Q: How does a nanobody grip a surface where charged side chains, which are costly to strip of water, lie among nonpolar patches? The target is a DUF2203 family protein from Chloroflexota.

Target sequence: MMESDQFTLDEANALVPWLAETFRKLELVRQEYVTLQERISDLAKRSGSDDETAQLAASAELLARQIEEAVEDILDRGIIVRDVAIGLVDFPSQREGREVYLCWIGGEERIDFWHETNRGFSHRERL

Starting nanobody: EVQLVESGGGVVQPGGSLRLSCVASRILFRLYTVAWYRQTPGNQRDWLATISYSGGTYYADSVKGRFTVSRDNAKNTVYLQMNSLRPEDTALYYCRDFILDYWGQGTLVTVSS

Predicted complex (target, then binder):
Amino acid sequence: MMESDQFTLDEANALVPWLAETFRKLELVRQEYVTLQERISDLAKRSGSDDETAQLAASAELLARQIEEAVEDILDRGIIVRDVAIGLVDFPSQREGREVYLCWIGGEERIDFWHETNRGFSHRERL
Amino acid sequence: EVQLVESGGGVVQPGGSLRLSCVASRILFRLYTVAWYRQTPGNQRDWLATISYSGGTYYADSVKGRFTVSRDNAKNTVYLQMNSLRPEDTALYYCRDFILDYWGQGTLVTVSS
């Protein structure tokens, strides 16, 4: 099944509340994942219990799967993920007959910026 | 400390091919969703392709049909097959894992006569 390759501004803005909630949840899960990986690393240095290490690794795998599912949901909608940690995404769109990217970063209430497809966040312009 | 290591870059003529590899430096860290980027001097890193852990693939229009991203999870390795290379593909190529948020050092690709 082919999905739309481009978004109108209204279509992209309709997804902002969902993106904001998705990245908020993702950051919580990523923080827990990092904590578990640090714990696993510490245990490996001390030749820790195989049992404890295996339990922590299984927990980390479940967290990684939650993160992967959320990222895949974003990607399957045709949204380009630039940086998961800060919630930086681009929406393929059109401006004056050519492809551009609508730019959003976590914390913004709506999409107010765009940039050329060969540029990024630091070169974005107000709509 | 986990580092991503890109390899496979080099000098190639226009129309040629290269295969890049991306690996993690530690056996305990599995690669998950991985994206490839490239950077030319004075410019931001451009996104090229993403492969999810389950194997879904996504491409920038500029490389669609010429580049193929793939993975071998048993080897914990992600690949970028680059075909029909052009001088404008000359750049430093990076991989990045979205969960572990690590950048590699990059591998240089030069396409010239």

A: It has to cover the nonpolar patches while giving buried polar groups a partner. At the start, CDR1 faces target Gln37, Glu61 and Glu68, CDR2 lies along target Glu68, Glu72 and Leu75, and CDR3 reaches target Tyr33, several aliphatic residues and Asp83. Numbering is sequential along each chain, and all mutations are in the binder. Every structure and outcome here is computed rather than measured.

Q: What does Tyr32→Arg + Thr33→Tyr + Arg96→Asn + Ile99→Trp do?

A: Predicted binding is sharply reduced. The original residues hydrogen-bond to target Glu61 and Glu68, pair with target Asp83 and pack against target Tyr33, Ala64 and Ile67. The candidate has no reliable placement, so the damage cannot be traced.

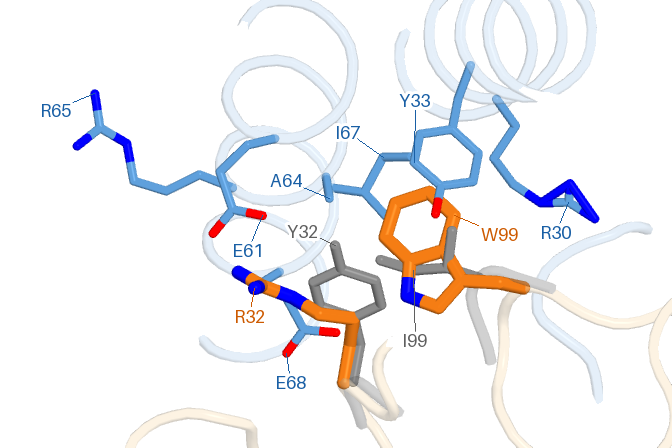
Ile99→Trp and Tyr32→Arg overlaid on the earlier pose near target Tyr33, Glu61 and Ile67, with old side chains gray, new ones orange and target residues blue. These views use one predicted model apiece and draw its polar contacts as dashes; some don't hold up in repeat predictions, and the text doesn't count them.

Q: And Tyr53→Ile + Leu100→Tyr?

A: The modelled interface deteriorates badly. Binder Tyr53 rests on target Glu68 and binder Leu100 grazes target Tyr33, but their replacements yield no trustworthy pose to explain the loss.

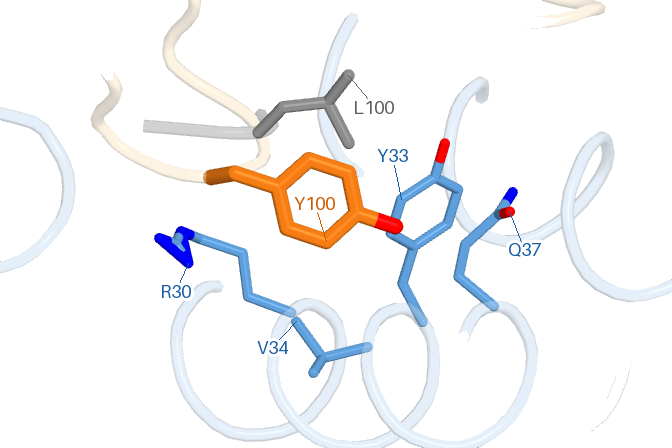
Leu100→Tyr overlaid on the earlier pose near target Tyr33 and Val34.

Q: What about Phe29→Met + Tyr58→Arg + Leu100→Phe + Asp101→Leu?

A: It is far less likely to bind, by the model. Two rings that lie against target Gln37 and Leu75 are removed, along with a hydrogen bond to target Asp76. Again no dependable pose emerges, and the start remains the baseline.

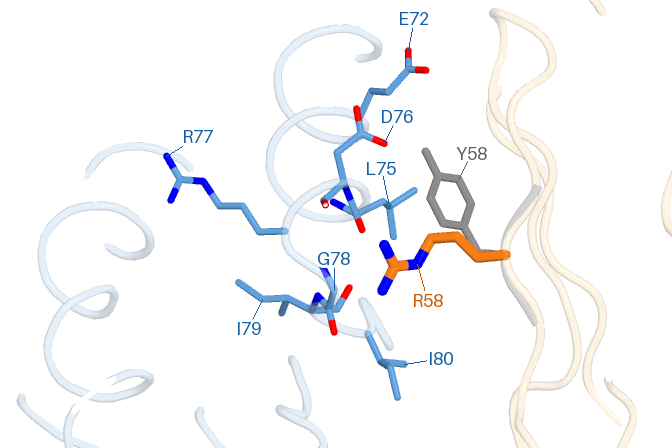
Tyr58→Arg overlaid on the earlier pose near target Leu75 and Asp76.

Q: How does Leu31→Ala + Ser52→Phe + Tyr53→Thr + Phe98→Trp fare?

A: Predicted binding is improved, and this becomes the baseline. In a shifted pose, binder Phe52 covers target Glu68, Val71, Glu72 and Leu75, where serine reached only Glu72. Binder Thr53 hydrogen-bonds to target Glu68, binder Ala31 bonds through its backbone to target Tyr33, and binder Trp98 keeps target Val71, Val81 and Val84. Broader packing and new hydrogen bonds probably share the credit.

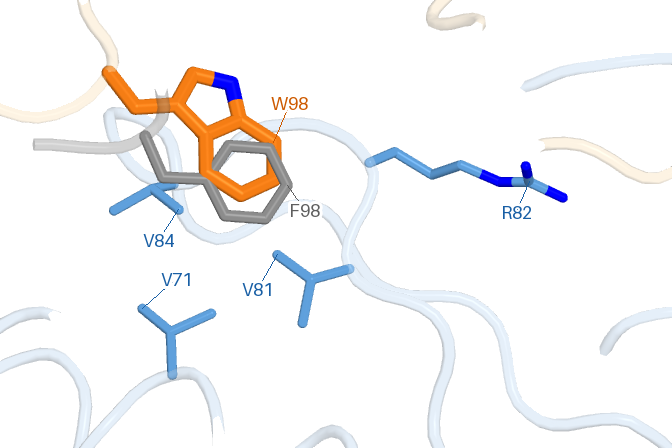
Phe98→Trp beside target Val71, Val81 and Val84.

Q: What follows from Leu28→Gly + Thr33→Ile?

A: The modelled interface improves, and both mutations carry forward. Binder Ile33 trades a hydrogen bond to target Glu68 for packing on it and on target Ile67. Even glutamate has a nonpolar stem, which may suit isoleucine. Binder position 28 makes little contact either way.

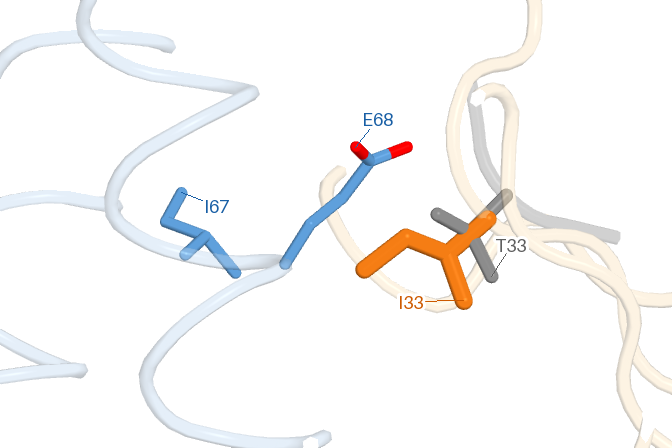
Thr33→Ile beside target Ile67 and Glu68.

Q: And Gly28→Ile + Leu100→Ser?

A: This is more likely to bind, by the model, and takes over as baseline. The pose shifts, and binder Ile28 packs against target Gln37 and Ile40, while binder Ser100 gives up leucine's packing on target Tyr33 and Val34. Binder Ala31 recovers contacts lost in the previous step, so a better-seated CDR1 may be the reason.

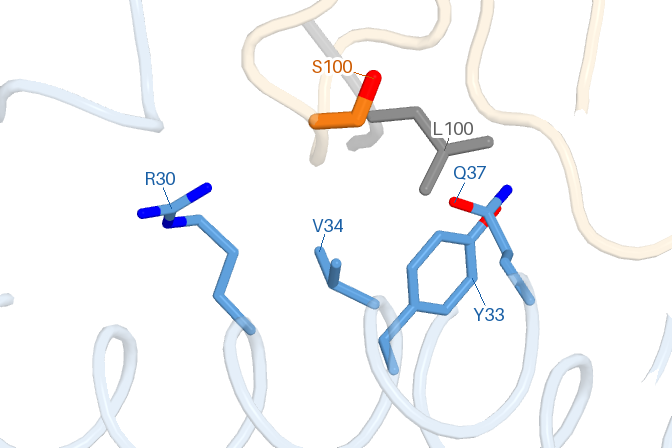
Leu100→Ser near target Tyr33, Val34 and Gln37.

Q: What does Tyr32→Arg + Tyr58→Ser do?

A: Predicted binding is essentially unchanged, so the baseline stays. Binder position 32 only brushes the target with either residue. Binder Ser58 loses the packing on target Leu75 and a hydrogen bond to target Val81's backbone, suggesting that this tyrosine is dispensable.

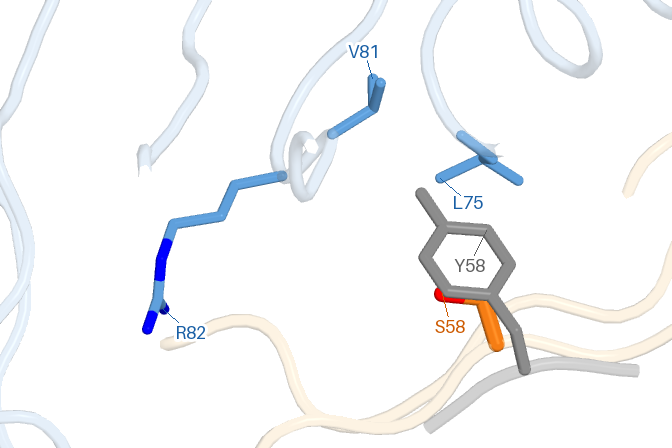
Tyr58→Ser near target Leu75 and Val81.

Q: How about Asp97→Met + Ile99→Tyr?

A: The modelled interface deteriorates markedly. Binder Met97 cannot keep aspartate's hydrogen bonds to target Tyr33 and Gln37. Binder Tyr99 gains one to target Tyr33 but leaves target Ala64. Lost polar contacts or an ill-fitting ring could be responsible.

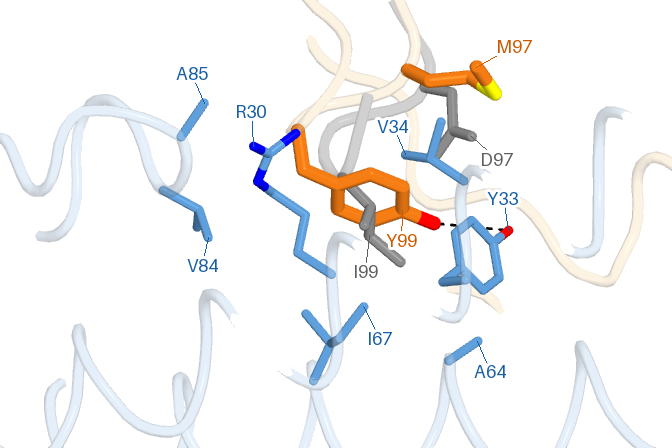
Ile99→Tyr and Asp97→Met near target Tyr33, Ala64 and Ile67.

Q: And Ile28→Tyr + Ile33→Tyr + Ser54→Asp + Asp101→Val?

A: Predicted binding is greatly reduced. Binder Tyr28 leaves target Gln37 and Ile40 for target Ala44, and binder Asp54 sits near target Glu72, where like charges probably repel. Binder Tyr33 adds packing on target Val71, apparently too little to compensate.

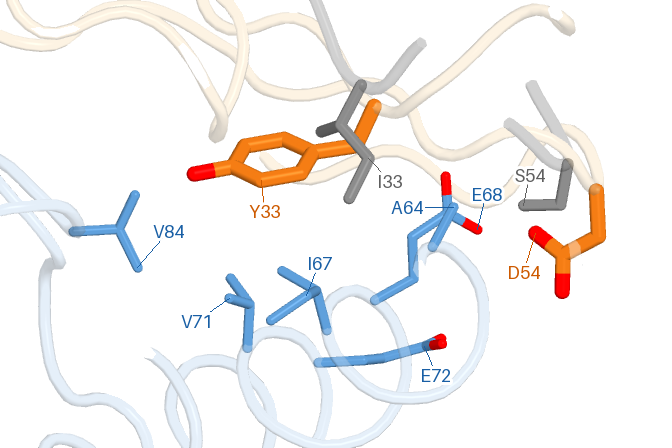
Ile33→Tyr and Ser54→Asp near target Glu68, Val71 and Glu72.

Q: What happens with Ile28→Arg + Arg30→Thr + Ser54→Leu + Tyr58→Leu?

A: By the model, it is much less likely to bind. The pose moves, and binder positions 28 and 30 let go of target Gln37, Ile40 and Glu61. The new leucines find packing, position 58 on target Val71, Glu72 and Leu75, but loosening CDR1 seems to cost more.

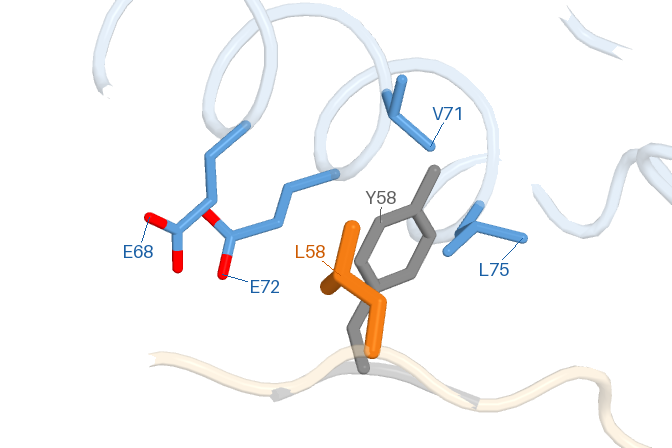
Tyr58→Leu near target Val71, Glu72 and Leu75, with the old binder laid onto the new pose.

Q: What of Arg30→Ser + Tyr32→Ala + Gly56→Lys + Tyr58→Ile?

A: The modelled interface improves, making this the baseline. Binder Lys56 forms a salt bridge with target Glu72, where glycine had no steady contact. Binder Ser30 adds a hydrogen bond to target Glu61, binder Ile58 still covers target Leu75, and binder Ala32 stays peripheral. Partnering two carboxylates plausibly helps, though neither mutation is tested alone.

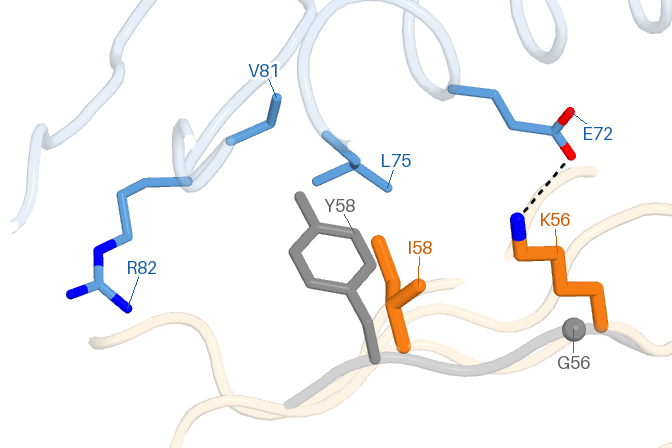
Tyr58→Ile and Gly56→Lys beside target Leu75 and Glu72.

Q: And Ser30→Gly + Thr53→Met + Lys56→Arg + Ile99→Phe?

A: Predicted binding is strongly reduced. Binder Arg56 preserves the salt bridge, but two hydroxyls disappear, along with hydrogen bonds to target Glu61 and Glu68. Binder Phe99 reaches toward target Val71 and Val84 and stops packing on target Arg30. Extra nonpolar contact seems a poor substitute for those bonds.

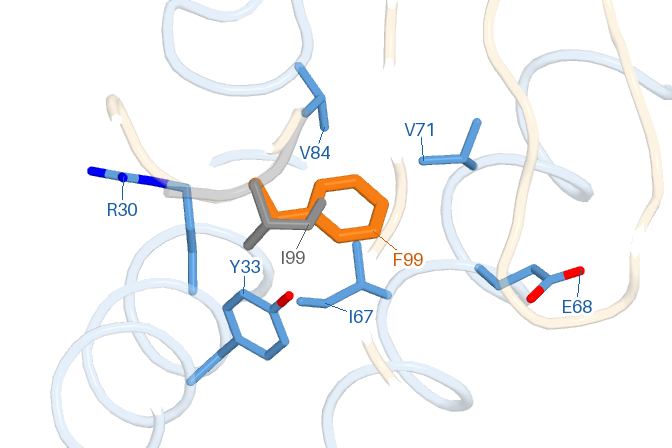
Ile99→Phe among target Arg30, Tyr33, Ile67 and Val71.

Q: How does Ile27→Asn + Ala32→Pro + Trp98→Phe + Ile99→Val do?

A: The modelled interface deteriorates severely, and the pose shifts. Binder Asn27 drops target Gln37, binder Phe98 holds only Val84 of the three target valines, and binder Val99 lacks the backbone bond to target Arg30. Phenylalanine reached all three valines at the start, so ring size alone is an unlikely explanation.

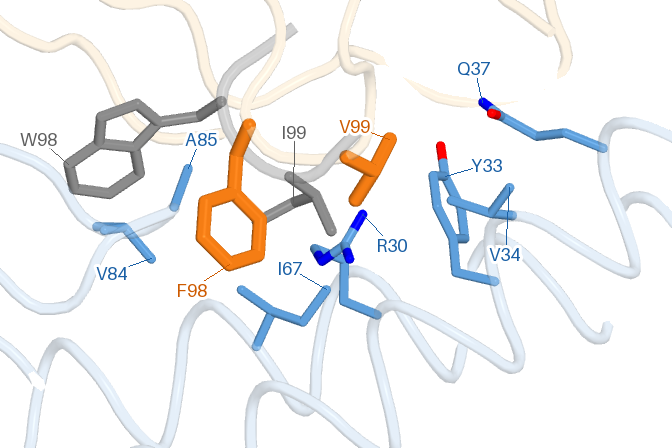
Ile99→Val and Trp98→Phe near target Arg30, Ile67 and Val84.

Q: What about Ile28→Asp + Ala31→Asp + Lys56→Ser + Ile58→Tyr?

A: It is less likely to bind, by the model. Binder Asp28 abandons target Gln37, Ile40 and Ala57, binder Asp31 approaches the like-charged target Glu61, and binder Ser56 loses the bridge to target Glu72. The charge balance probably suits this acidic helix less well.

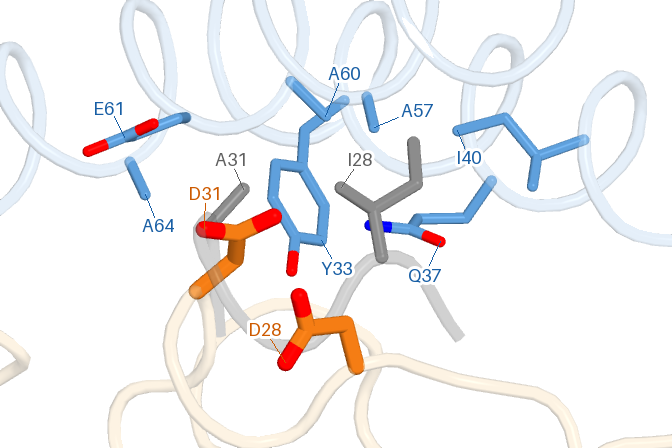
Ala31→Asp and Ile28→Asp near target Gln37, Ile40 and Glu61.

Q: And Arg26→Ser + Ile58→Leu + Asp97→Ala + Ser100→Trp?

A: Predicted binding is reduced by a wide margin. The pose shifts, with binder Leu58 moving from target Leu75 to Val81 and binder Trp100 landing on target Gln37. Binder Ile33 loses target Glu68. The large indole may push the binder aside, but the contacts leave the cause open.

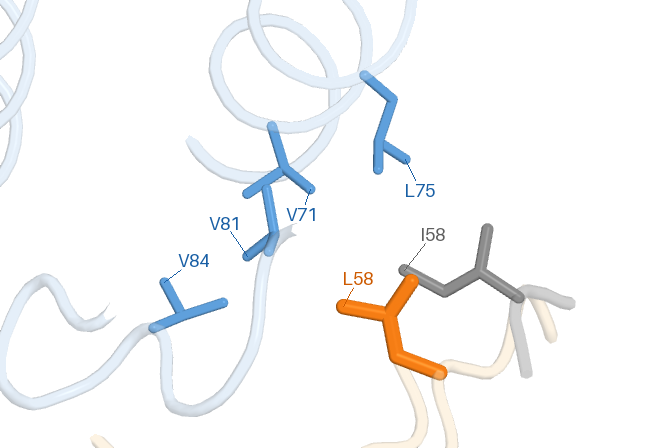
Ile58→Leu near target Leu75 and Val81.

Q: What does Phe52→Ile + Arg96→Glu do?

A: The candidate is far less likely to bind, by the model. Binder Ile52 keeps target Glu68 but loses target Val71 and Glu72. Binder Glu96 turns the salt bridge with target Asp83 into a meeting of like charges. Both plausibly hurt.

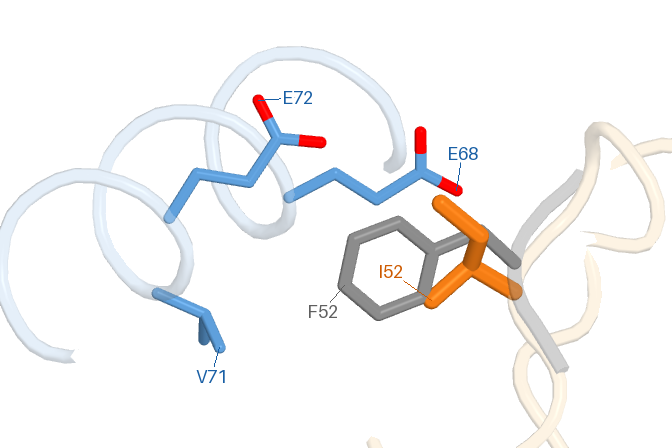
Phe52→Ile beside target Glu68, Val71 and Glu72.

Q: How about Ile28→Asp + Ala31→Ile?

A: The modelled interface holds about level, and the baseline is kept. Binder Asp28 loses its packing but retains the backbone bond to target Gln37. Binder Ile31 now reaches target Gln37 and Ala57, perhaps making up the difference.

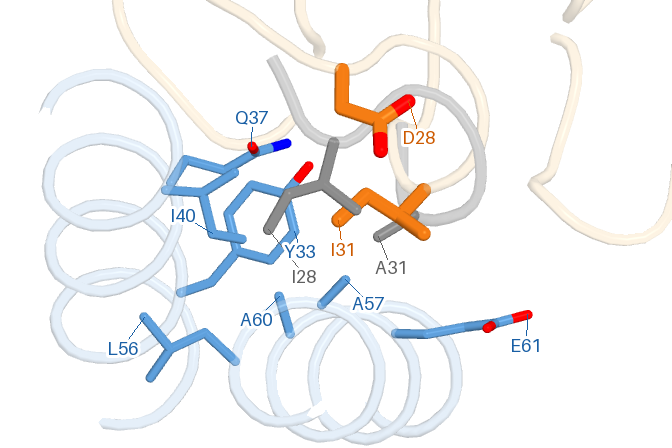
Ala31→Ile and Ile28→Asp near target Gln37, Ala57 and Glu61.

Q: And Ile28→Asp + Ala31→Ile + Lys56→Ser + Asp101→Gly?

A: Predicted binding is reduced. The first two mutations were neutral together, which points to the added pair. Binder position 101 hardly meets the target either way, so the lost salt bridge from binder Lys56 to target Glu72 is the likelier cause.

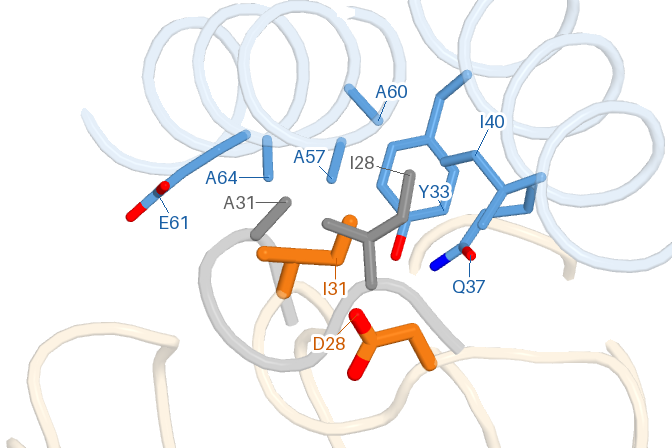
Ala31→Ile and Ile28→Asp near target Tyr33, Gln37 and Glu61.

Q: What comes of Phe52→Tyr + Asp97→Tyr + Trp98→Pro + Ile99→Pro?

A: The modelled interface deteriorates drastically, leaving no credible pose. Binder Trp98 and Ile99 cover the target's valines, Tyr33 and Ile67 in the baseline. Consecutive prolines remove those side chains and the backbone NH groups, and probably distort CDR3.

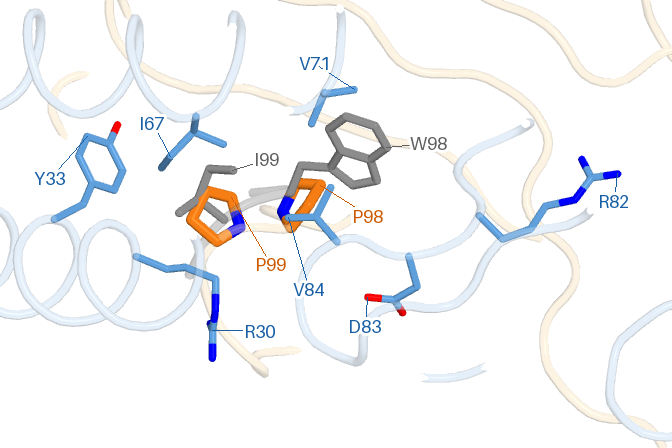
Ile99→Pro and Trp98→Pro near target Tyr33, Ile67 and Val84.

Q: Which design comes out best?

A: The baseline completed by Arg30→Ser + Tyr32→Ala + Gly56→Lys + Tyr58→Ile. It also carries binder Ile28, Ala31, Ile33, Phe52, Thr53, Trp98 and Ser100. Its predicted binding is greatly improved over the start, with a confidently modelled interface.

Final nanobody: EVQLVESGGGVVQPGGSLRLSCVASRIIFSAAIVAWYRQTPGNQRDWLATIFTSGKTIYADSVKGRFTVSRDNAKNTVYLQMNSLRPEDTALYYCRDWISDYWGQGTLVTVSS

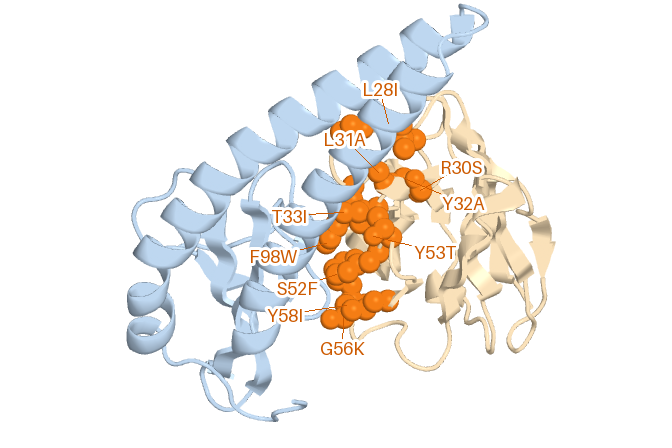
The whole final complex, with the target pale blue, the binder pale orange and side chains that differ from the start as orange spheres.

Q: So what does this target want from a binder?

A: The predictions favor a nonpolar center: binder Phe52 and Trp98 over target Val71 and its neighbors, and binder Ile99 against target Tyr33 and Ile67. Aliphatic side chains at binder 28 or 31, 33 and 58 extend that cover. Around it, they favor partners for the target's carboxylates: hydroxyls at binder 30 and 53 for target Glu61 and Glu68, and positive charges at binder 56 and 96 for target Glu72 and Asp83.

They disfavor acids at binder 31, 54 and 96, bulky rings at binder 100, and prolines in the middle of CDR3. Every candidate that replaces binder Ile99 also fares much worse. Because the mutations always come in groups, each of these preferences is an inference.